# Minibinder design against a Pseudovibrio transcriptional regulator

A protein surface that mixes oily and charged side chains poses a chemical problem: a binder must cover nonpolar patches while replacing the water it strips from polar groups. Here a 67-residue minibinder meets such a surface on a transcriptional regulator from Pseudovibrio, whose sequence may represent just one domain. Every structure and binding outcome below is computed, not measured.

Target: MTQLNRSIRWSDWNGTGLEHFSIRQVGNLFSVSSVVIGNRADAAYGLRYTMELDLNWLTRRFFAETTDGICLTLVSDGKGQWQDGSGTDLKELSGCLDIDFAATPFTNTLPIRRLELDLNASADLSVAYVPVPTLQPERVRQRYTRKTEAGYLYEGLFRGFSTILDVDEDGFVFDYPDTFRRVMG

Starting binder: PPPAEFDEDPTLTNLDKIGLTVEEFKAAAKEPDVYDFIERKFEENGVPEADRELIMARVKNYVEENQ

Predicted structure:
Amino acid sequence: MTQLNRSIRWSDWNGTGLEHFSIRQVGNLFSVSSVVIGNRADAAYGLRYTMELDLNWLTRRFFAETTDGICLTLVSDGKGQWQDGSGTDLKELSGCLDIDFAATPFTNTLPIRRLELDLNASADLSVAYVPVPTLQPERVRQRYTRKTEAGYLYEGLFRGFSTILDVDEDGFVFDYPDTFRRVMG
Amino acid sequence: PPPAEFDEDPTLTNLDKIGLTVEEFKAAAKEPDVYDFIERKFEENGVPEADRELIMARVKNYVEENQ
């Protein structure tokens, strides 16, 4: 069995942004690294991020740094407890298992792989939403519904949104309509 | 991630139209009469019907998500 080792690029839908994303298994973890030149509404930004996931797709560590020096470190026990880089508890994120990062469609893979939904099944969850470029995490509530073998309905429950995300055989997003295009990988 | 409009939180963006601060809205949302309260704010601020329907849908969604 070949261990996971992928590189993917996503562009902005209508902008000049691009992400170069890599993930590979390193021992008992998936190691993620990425660089993003992005646009969010009217804000252009540049950043890099890394993640460590356990082999059950639970987030253990997240780090992001913008070109302007804004940084965020999040550490989790994989059971809903979170700390910043200094070891201070982040009780406002309690209960979240996944990061949902505004810079990338990659983090949508996390609940898709972790939840293993049956066809037509739904799950409600809390995620640690990380906006760009401010990198100020916020707990938000969402719903995933598996609509087809590869298609997931992704919805916001508090602040409404709804879109269908199609994923490849590893759970990585193809296109995210109106937001990101998969251009390599 | 959510689309970029998510960062503007349509519920909070519409609070100016009904004369509420975020804190006032969050306090009202904990009360069982929140929907009557919001309707009164629509009347007090002359909110157009189309905006009322959108705002009320967002209020209901917020209340359901925070139970």

The starting binder has no reliably predicted placement on the target. Each candidate is made from the working design, the best so far, and compared with it.

## 1. E8R and R40E

The variant with E8R and R40E is predicted to bind about as well as the starting binder. These changes reverse charges in the binder's first and fourth helices. Neither version docks convincingly, so there are no contacts to interpret, and the starting binder remains the working design.

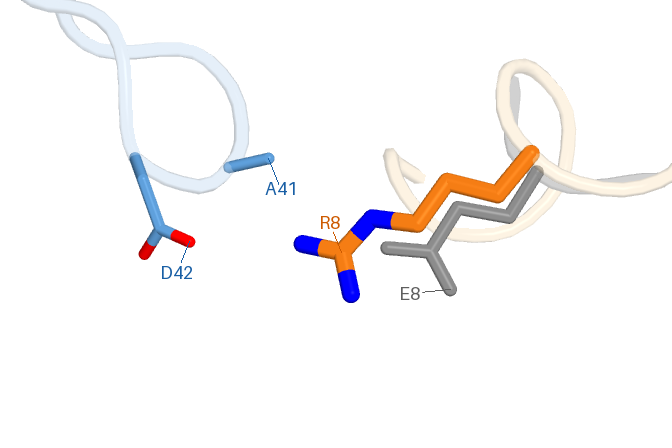
E8R near target Ala41 and Asp42, with the old side chain gray, the new one orange and target residues blue. Here and below, any dashes link polar atoms that lie close in one sampled model; some don't hold up in repeat predictions, and the text doesn't count them.

## 2. P10I and K26E

Together, P10I and K26E are highly beneficial for predicted binding. A well-defined complex appears, in which the binder's loop residue Ile10 rests against target Phe158 and Glu26, in helix 3, grazes the same ring. Isoleucine offers a branched hydrocarbon surface suited to an aromatic neighbor, and removing proline frees the backbone. Either effect could help, though the gain cannot be divided between the two changes. Both carry forward.

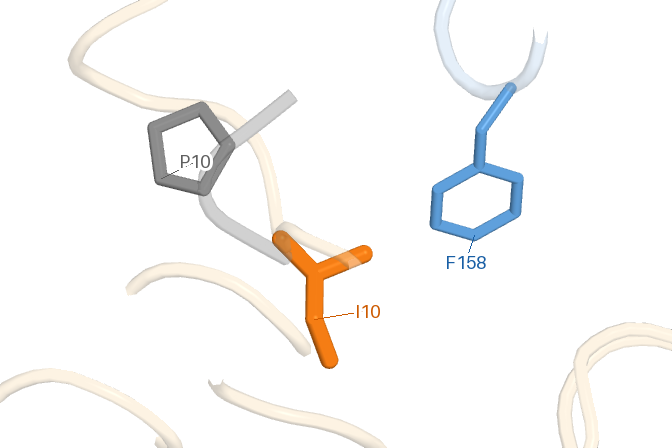
P10I beside target Phe158, with the old binder overlaid on the new pose.

## 3. F6D

The binder with F6D is predicted to outbind the working design. In helix 1, Phe6 lies against target Tyr129, Val140, Arg159 and Phe161, whereas Asp6 keeps only Phe161. Elsewhere, binder Asp7 settles against target Tyr129, and binder Leu12 gains packing and a backbone hydrogen bond with target Arg139. Binder Tyr62 loses its packing, and Glu65 its salt bridge, with target Arg159.

Removing the bulky ring may let the binder seat better along the target strand containing Arg139. F6D is kept.

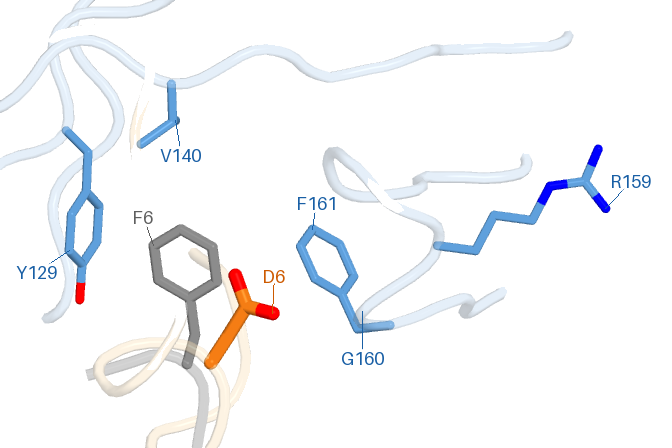
F6D among target Tyr129, Val140, Arg159 and Phe161.

## 4. T11W and Y62I

The variant with T11W and Y62I is predicted to bind far worse. In the working design, loop residue Thr11 hydrogen-bonds to target Glu138 and packs against Glu138 and Val140, while Tyr62 in helix 5 contacts target Phe158. The candidate has no dependable placement. Tryptophan replaces a small hydroxyl-bearing group with a bulky ring system, and isoleucine removes an aromatic partner for Phe158. Either could be responsible, and both are discarded.

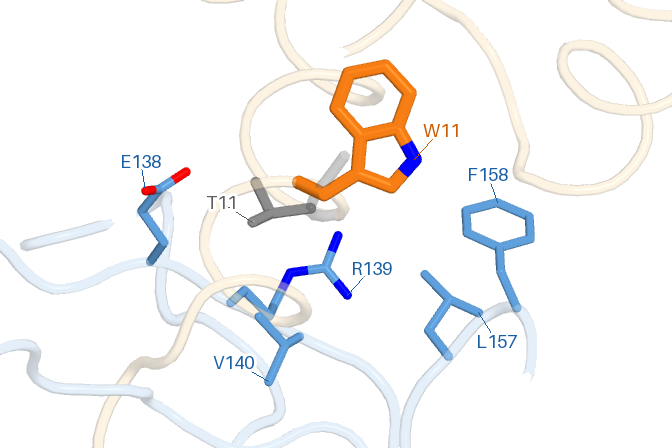
T11W overlaid on the earlier pose, near target Glu138, Val140 and Phe158.

## 5. Y62M

For predicted binding, Y62M is very harmful. Exchanging binder Tyr62, which rests on target Phe158, is enough by itself to leave the complex unresolved. Methionine is hydrophobic, but like isoleucine it lacks tyrosine's flat ring and hydroxyl, suggesting that oiliness alone is insufficient here. This also means the previous loss need not come from T11W. Tyr62 stays.

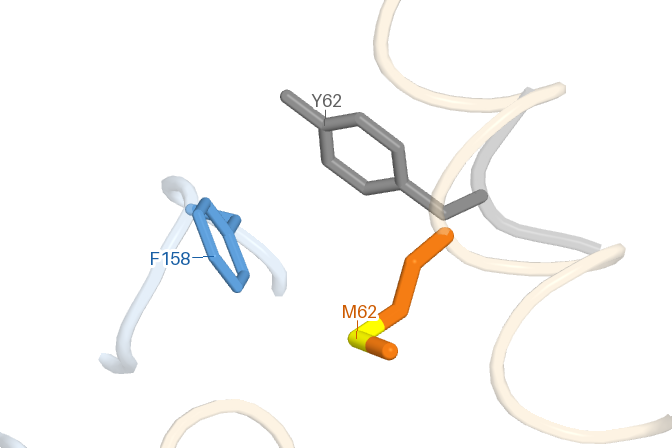
Y62M overlaid on the earlier pose, beside target Phe158.

## 6. A4P and T13G

The binder with A4P and T13G is expected to fall far short of the working design. Ala4 in helix 1 normally touches target Arg40 and Ala41. Thr13 in helix 2 packs against target Glu138 and hydrogen-bonds to the Arg139 backbone through both its main chain and its side chain. With the changes, no convincing complex forms. Proline may distort the first helix, while glycine removes the hydroxyl and loosens the backbone. Their effects cannot be separated, and neither is kept.

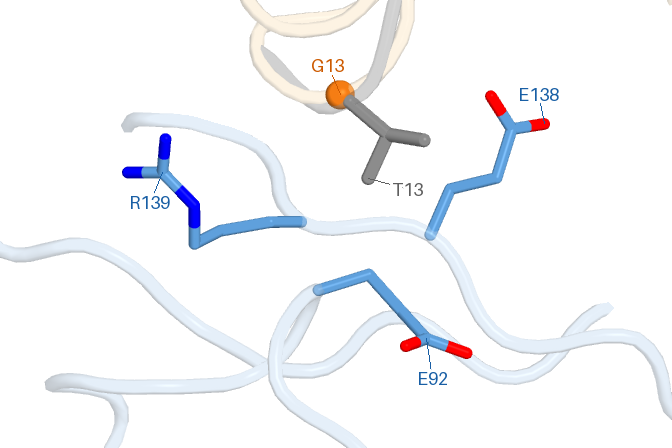
T13G overlaid on the earlier pose, near target Glu92, Glu138 and Arg139.

## 7. D16E and F25W

The variant with D16E and F25W binds far worse in the prediction. The local contacts survive: Glu16 in helix 2 keeps the salt bridge to target Arg139, and Trp25 in helix 3 still meets target Phe158. However, binder Thr13 loses its main-chain hydrogen bond to Arg139, Asp6 leaves target Phe161, and Tyr62 leaves Phe158. One or both larger side chains may push the binder out of alignment despite their similar chemistry. The working design stands.

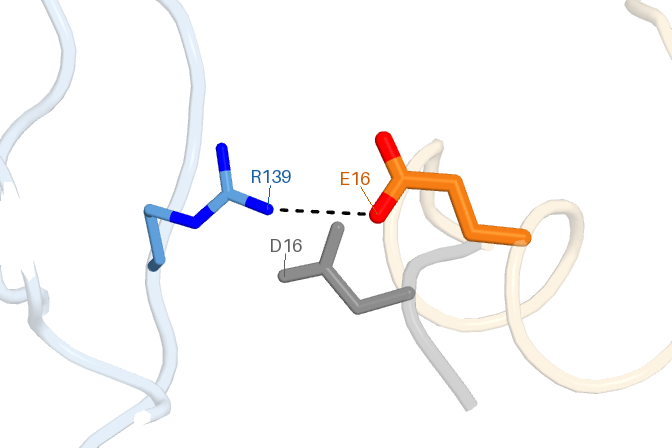
D16E beside target Arg139.

## 8. I10E

I10E is strongly detrimental to modelled binding. Binder Ile10 covers part of target Phe158, and with glutamate there the binder has no reliable placement. A carboxylate is costly to pull out of water and gains little from an aromatic face. This single change supports the importance of nonpolar packing at position 10, so isoleucine remains.

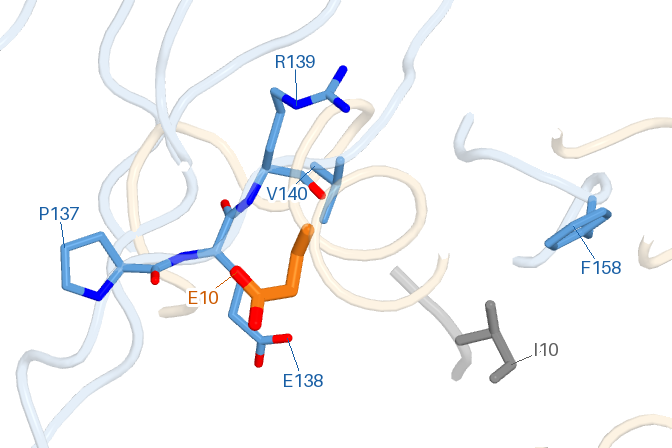
I10E overlaid on the earlier pose, near target Val140 and Phe158.

## 9. L12T

The binder with L12T is predicted to underperform the working design. Leu12 in helix 2 lies along target Arg139, Val140 and Arg141. Thr12 retains the backbone pairing with Arg139 and adds hydrogen bonds to that residue, but of the packing only Arg141 remains. The new bonds apparently do not repay the lost surface contact, and the change is dropped.

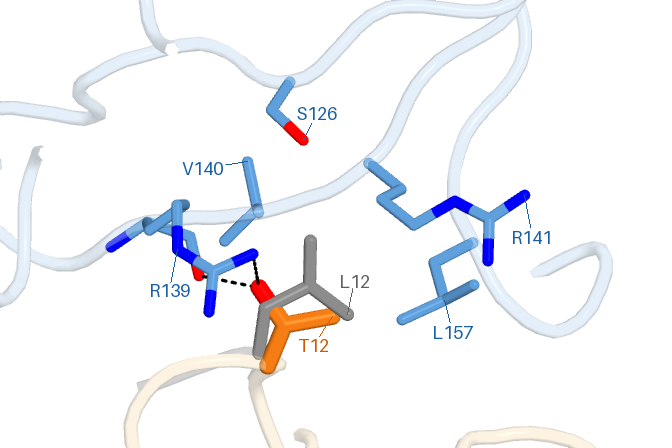
L12T alongside target Arg139, Val140 and Arg141.

## 10. D7S and V22F

The variant with D7S and V22F is computed to bind far worse. Asp7 in helix 1 forms a salt bridge with target Arg40, and both hydrogen-bonds to and packs against target Tyr129. The shorter, neutral Ser7 holds no lasting contact. In helix 3, Val22 touches target Leu157 and Phe158, whereas Phe22 touches only Phe158.

Binder Leu12 gains contact with Phe158, but Phe25 loses it, and binder Pro3 loses its backbone hydrogen bond to target Arg40. The missing charge and the added bulk are both plausible causes. Neither change is retained.

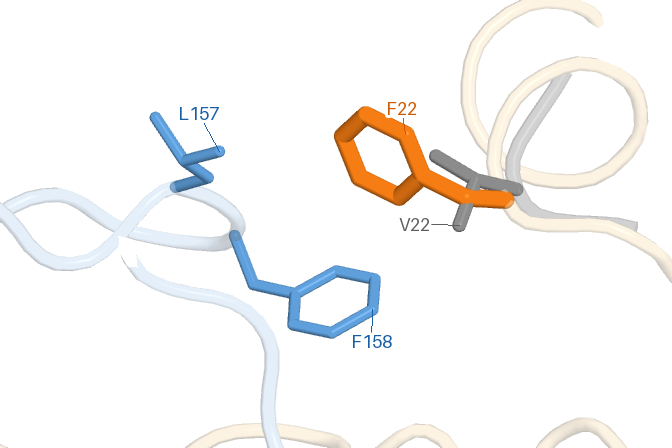
V22F beside target Leu157 and Phe158.

## 11. L12D and F25L

Taken together, L12D and F25L make little difference to predicted binding. Binder Asp12 gives up target Val140 but keeps the backbone pairing with Arg139 and the packing on Arg139 and Arg141. It adds a salt bridge to Arg141 and a hydrogen bond to that residue's backbone. Binder Leu25 contacts target Phe158, as Phe25 does.

Charge pairing may compensate for lost packing in a way threonine cannot, although F25L could also contribute. The working design is unchanged.

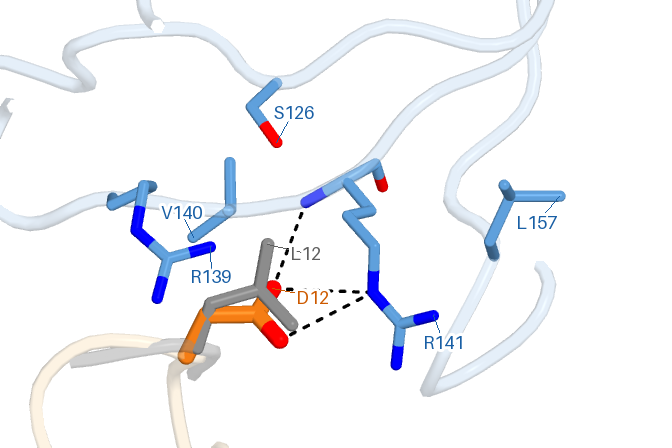
L12D alongside target Arg139, Val140 and Arg141.

## 12. D7E

The binder with D7E is predicted to trail the working design by a wide margin. Binder Asp7 engages target Arg40 and Tyr129, but the Glu7 variant finds no well-defined position on the target. Glutamate carries the same charge on a chain one methylene longer, so the site appears to need the carboxylate at a particular distance from the backbone. Asp7 stays.

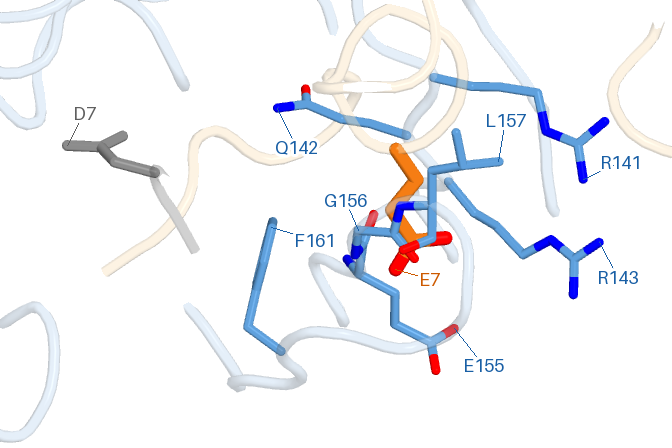
D7E overlaid on the earlier pose, with target Arg141, Arg143 and Phe161 shown.

## 13. D6K and L12K

The variant with D6K and L12K is expected to bind far worse. Binder Asp6 ordinarily touches target Phe161, and Leu12 lies along target Arg139 to Arg141. With both lysines, the docking becomes uncertain. Repulsion between Lys12 and the neighboring arginines is a reasonable explanation, but Lys6 also adds length and reverses a charge. Both changes are set aside.

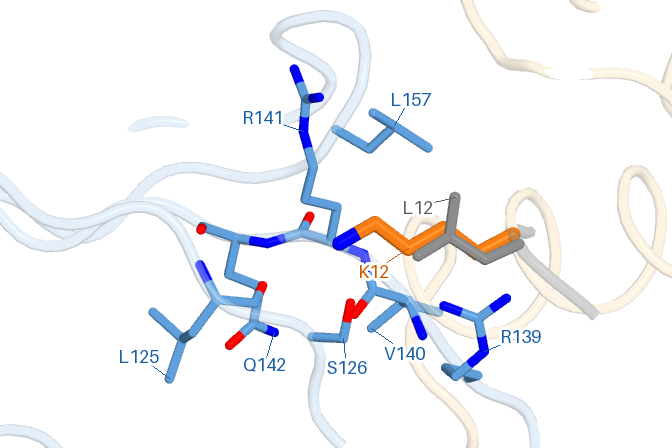
L12K overlaid on the earlier pose, near target Arg139, Val140 and Arg141.

## 14. P1V and E26M

In combination, P1V and E26M greatly harm predicted binding. The binder's terminal Pro1 nestles among target Phe101, Ala102, Thr104, Tyr176 and Phe180, with a backbone hydrogen bond to Tyr176. Val1 keeps these except Thr104, and adds backbone hydrogen bonds to target Asp100, Asn108 and Tyr154. Binder Met26, like Glu26, only brushes target Phe158. These contacts do not explain so large a loss. Neither change carries forward.

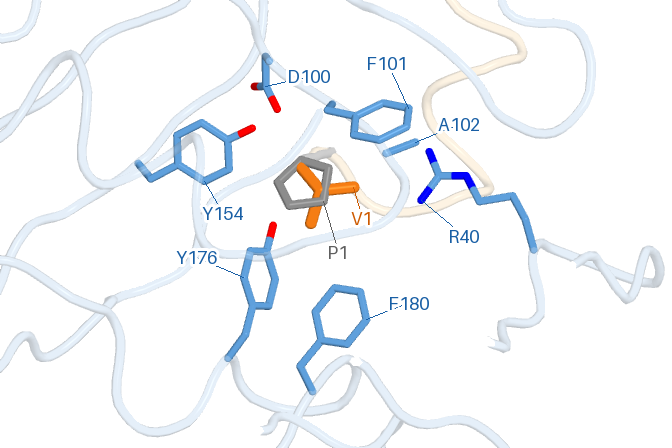
P1V among target Phe101, Ala102, Tyr176 and Phe180.

## 15. D9N and K60E

The binder with D9N and K60E is predicted to outbind the working design. Loop residue Asp9 has no persistent target contact, while Asn9 lightly touches target Phe158, Arg159 and Gly160. Position 60, in helix 5, has no lasting contact with either side chain. A neutral amide may sit more easily beside Phe158, and Glu60 could act indirectly through charge, but the contacts leave the gain largely unexplained. Both changes are kept.

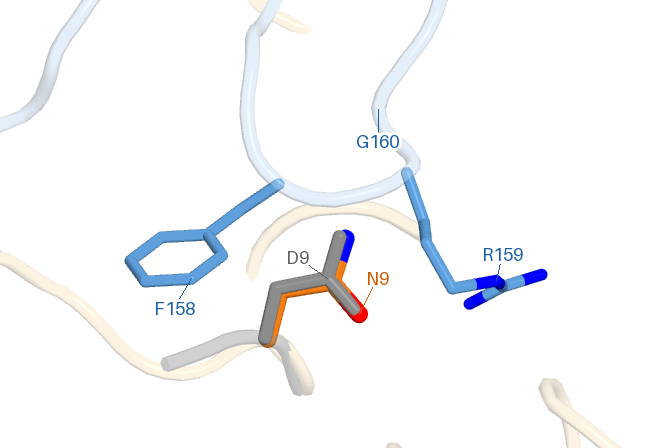
D9N near target Phe158, Arg159 and Gly160.

## What this target wants from a binder

The best design combines F6D, D9N, P10I, K26E and K60E. It has a confidently modelled interface and is predicted to bind far better than the starting binder.

Final binder: PPPAEDDENITLTNLDKIGLTVEEFEAAAKEPDVYDFIERKFEENGVPEADRELIMARVENYVEENQ

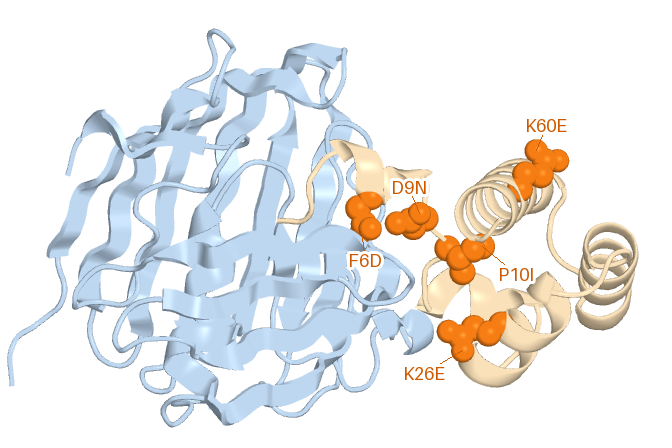
The final complex, with the target pale blue, the binder pale orange and side chains that differ from the start as orange spheres.

The predictions favor enclosing target Phe158 with mostly nonpolar side chains: binder Ile10, Leu15, Val22, Phe25 and Tyr62. Glutamate at position 10 and methionine at position 62 are each strongly disfavored.

Along the target strand from Glu138 to Arg141, the favored design pairs its backbone with Arg139 through Leu12 and Thr13. Binder Thr11 and Arg58 engage Glu138, and Asp16 forms a salt bridge with Arg139. Position 12 favors leucine over threonine, with aspartate tolerated at least alongside F25L.

At the binder's N-terminus, the models place Pro1 in an aromatic pocket, and favor aspartate over phenylalanine at position 6. Position 7 needs the short reach of aspartate toward target Arg40 and Tyr129. On evidence from paired changes only, it is also prudent to avoid lysine at positions 6 and 12 and extra bulk at 11, 16, 22 and 25. Throughout, the predictions favor a precise fit over simply adding contacts.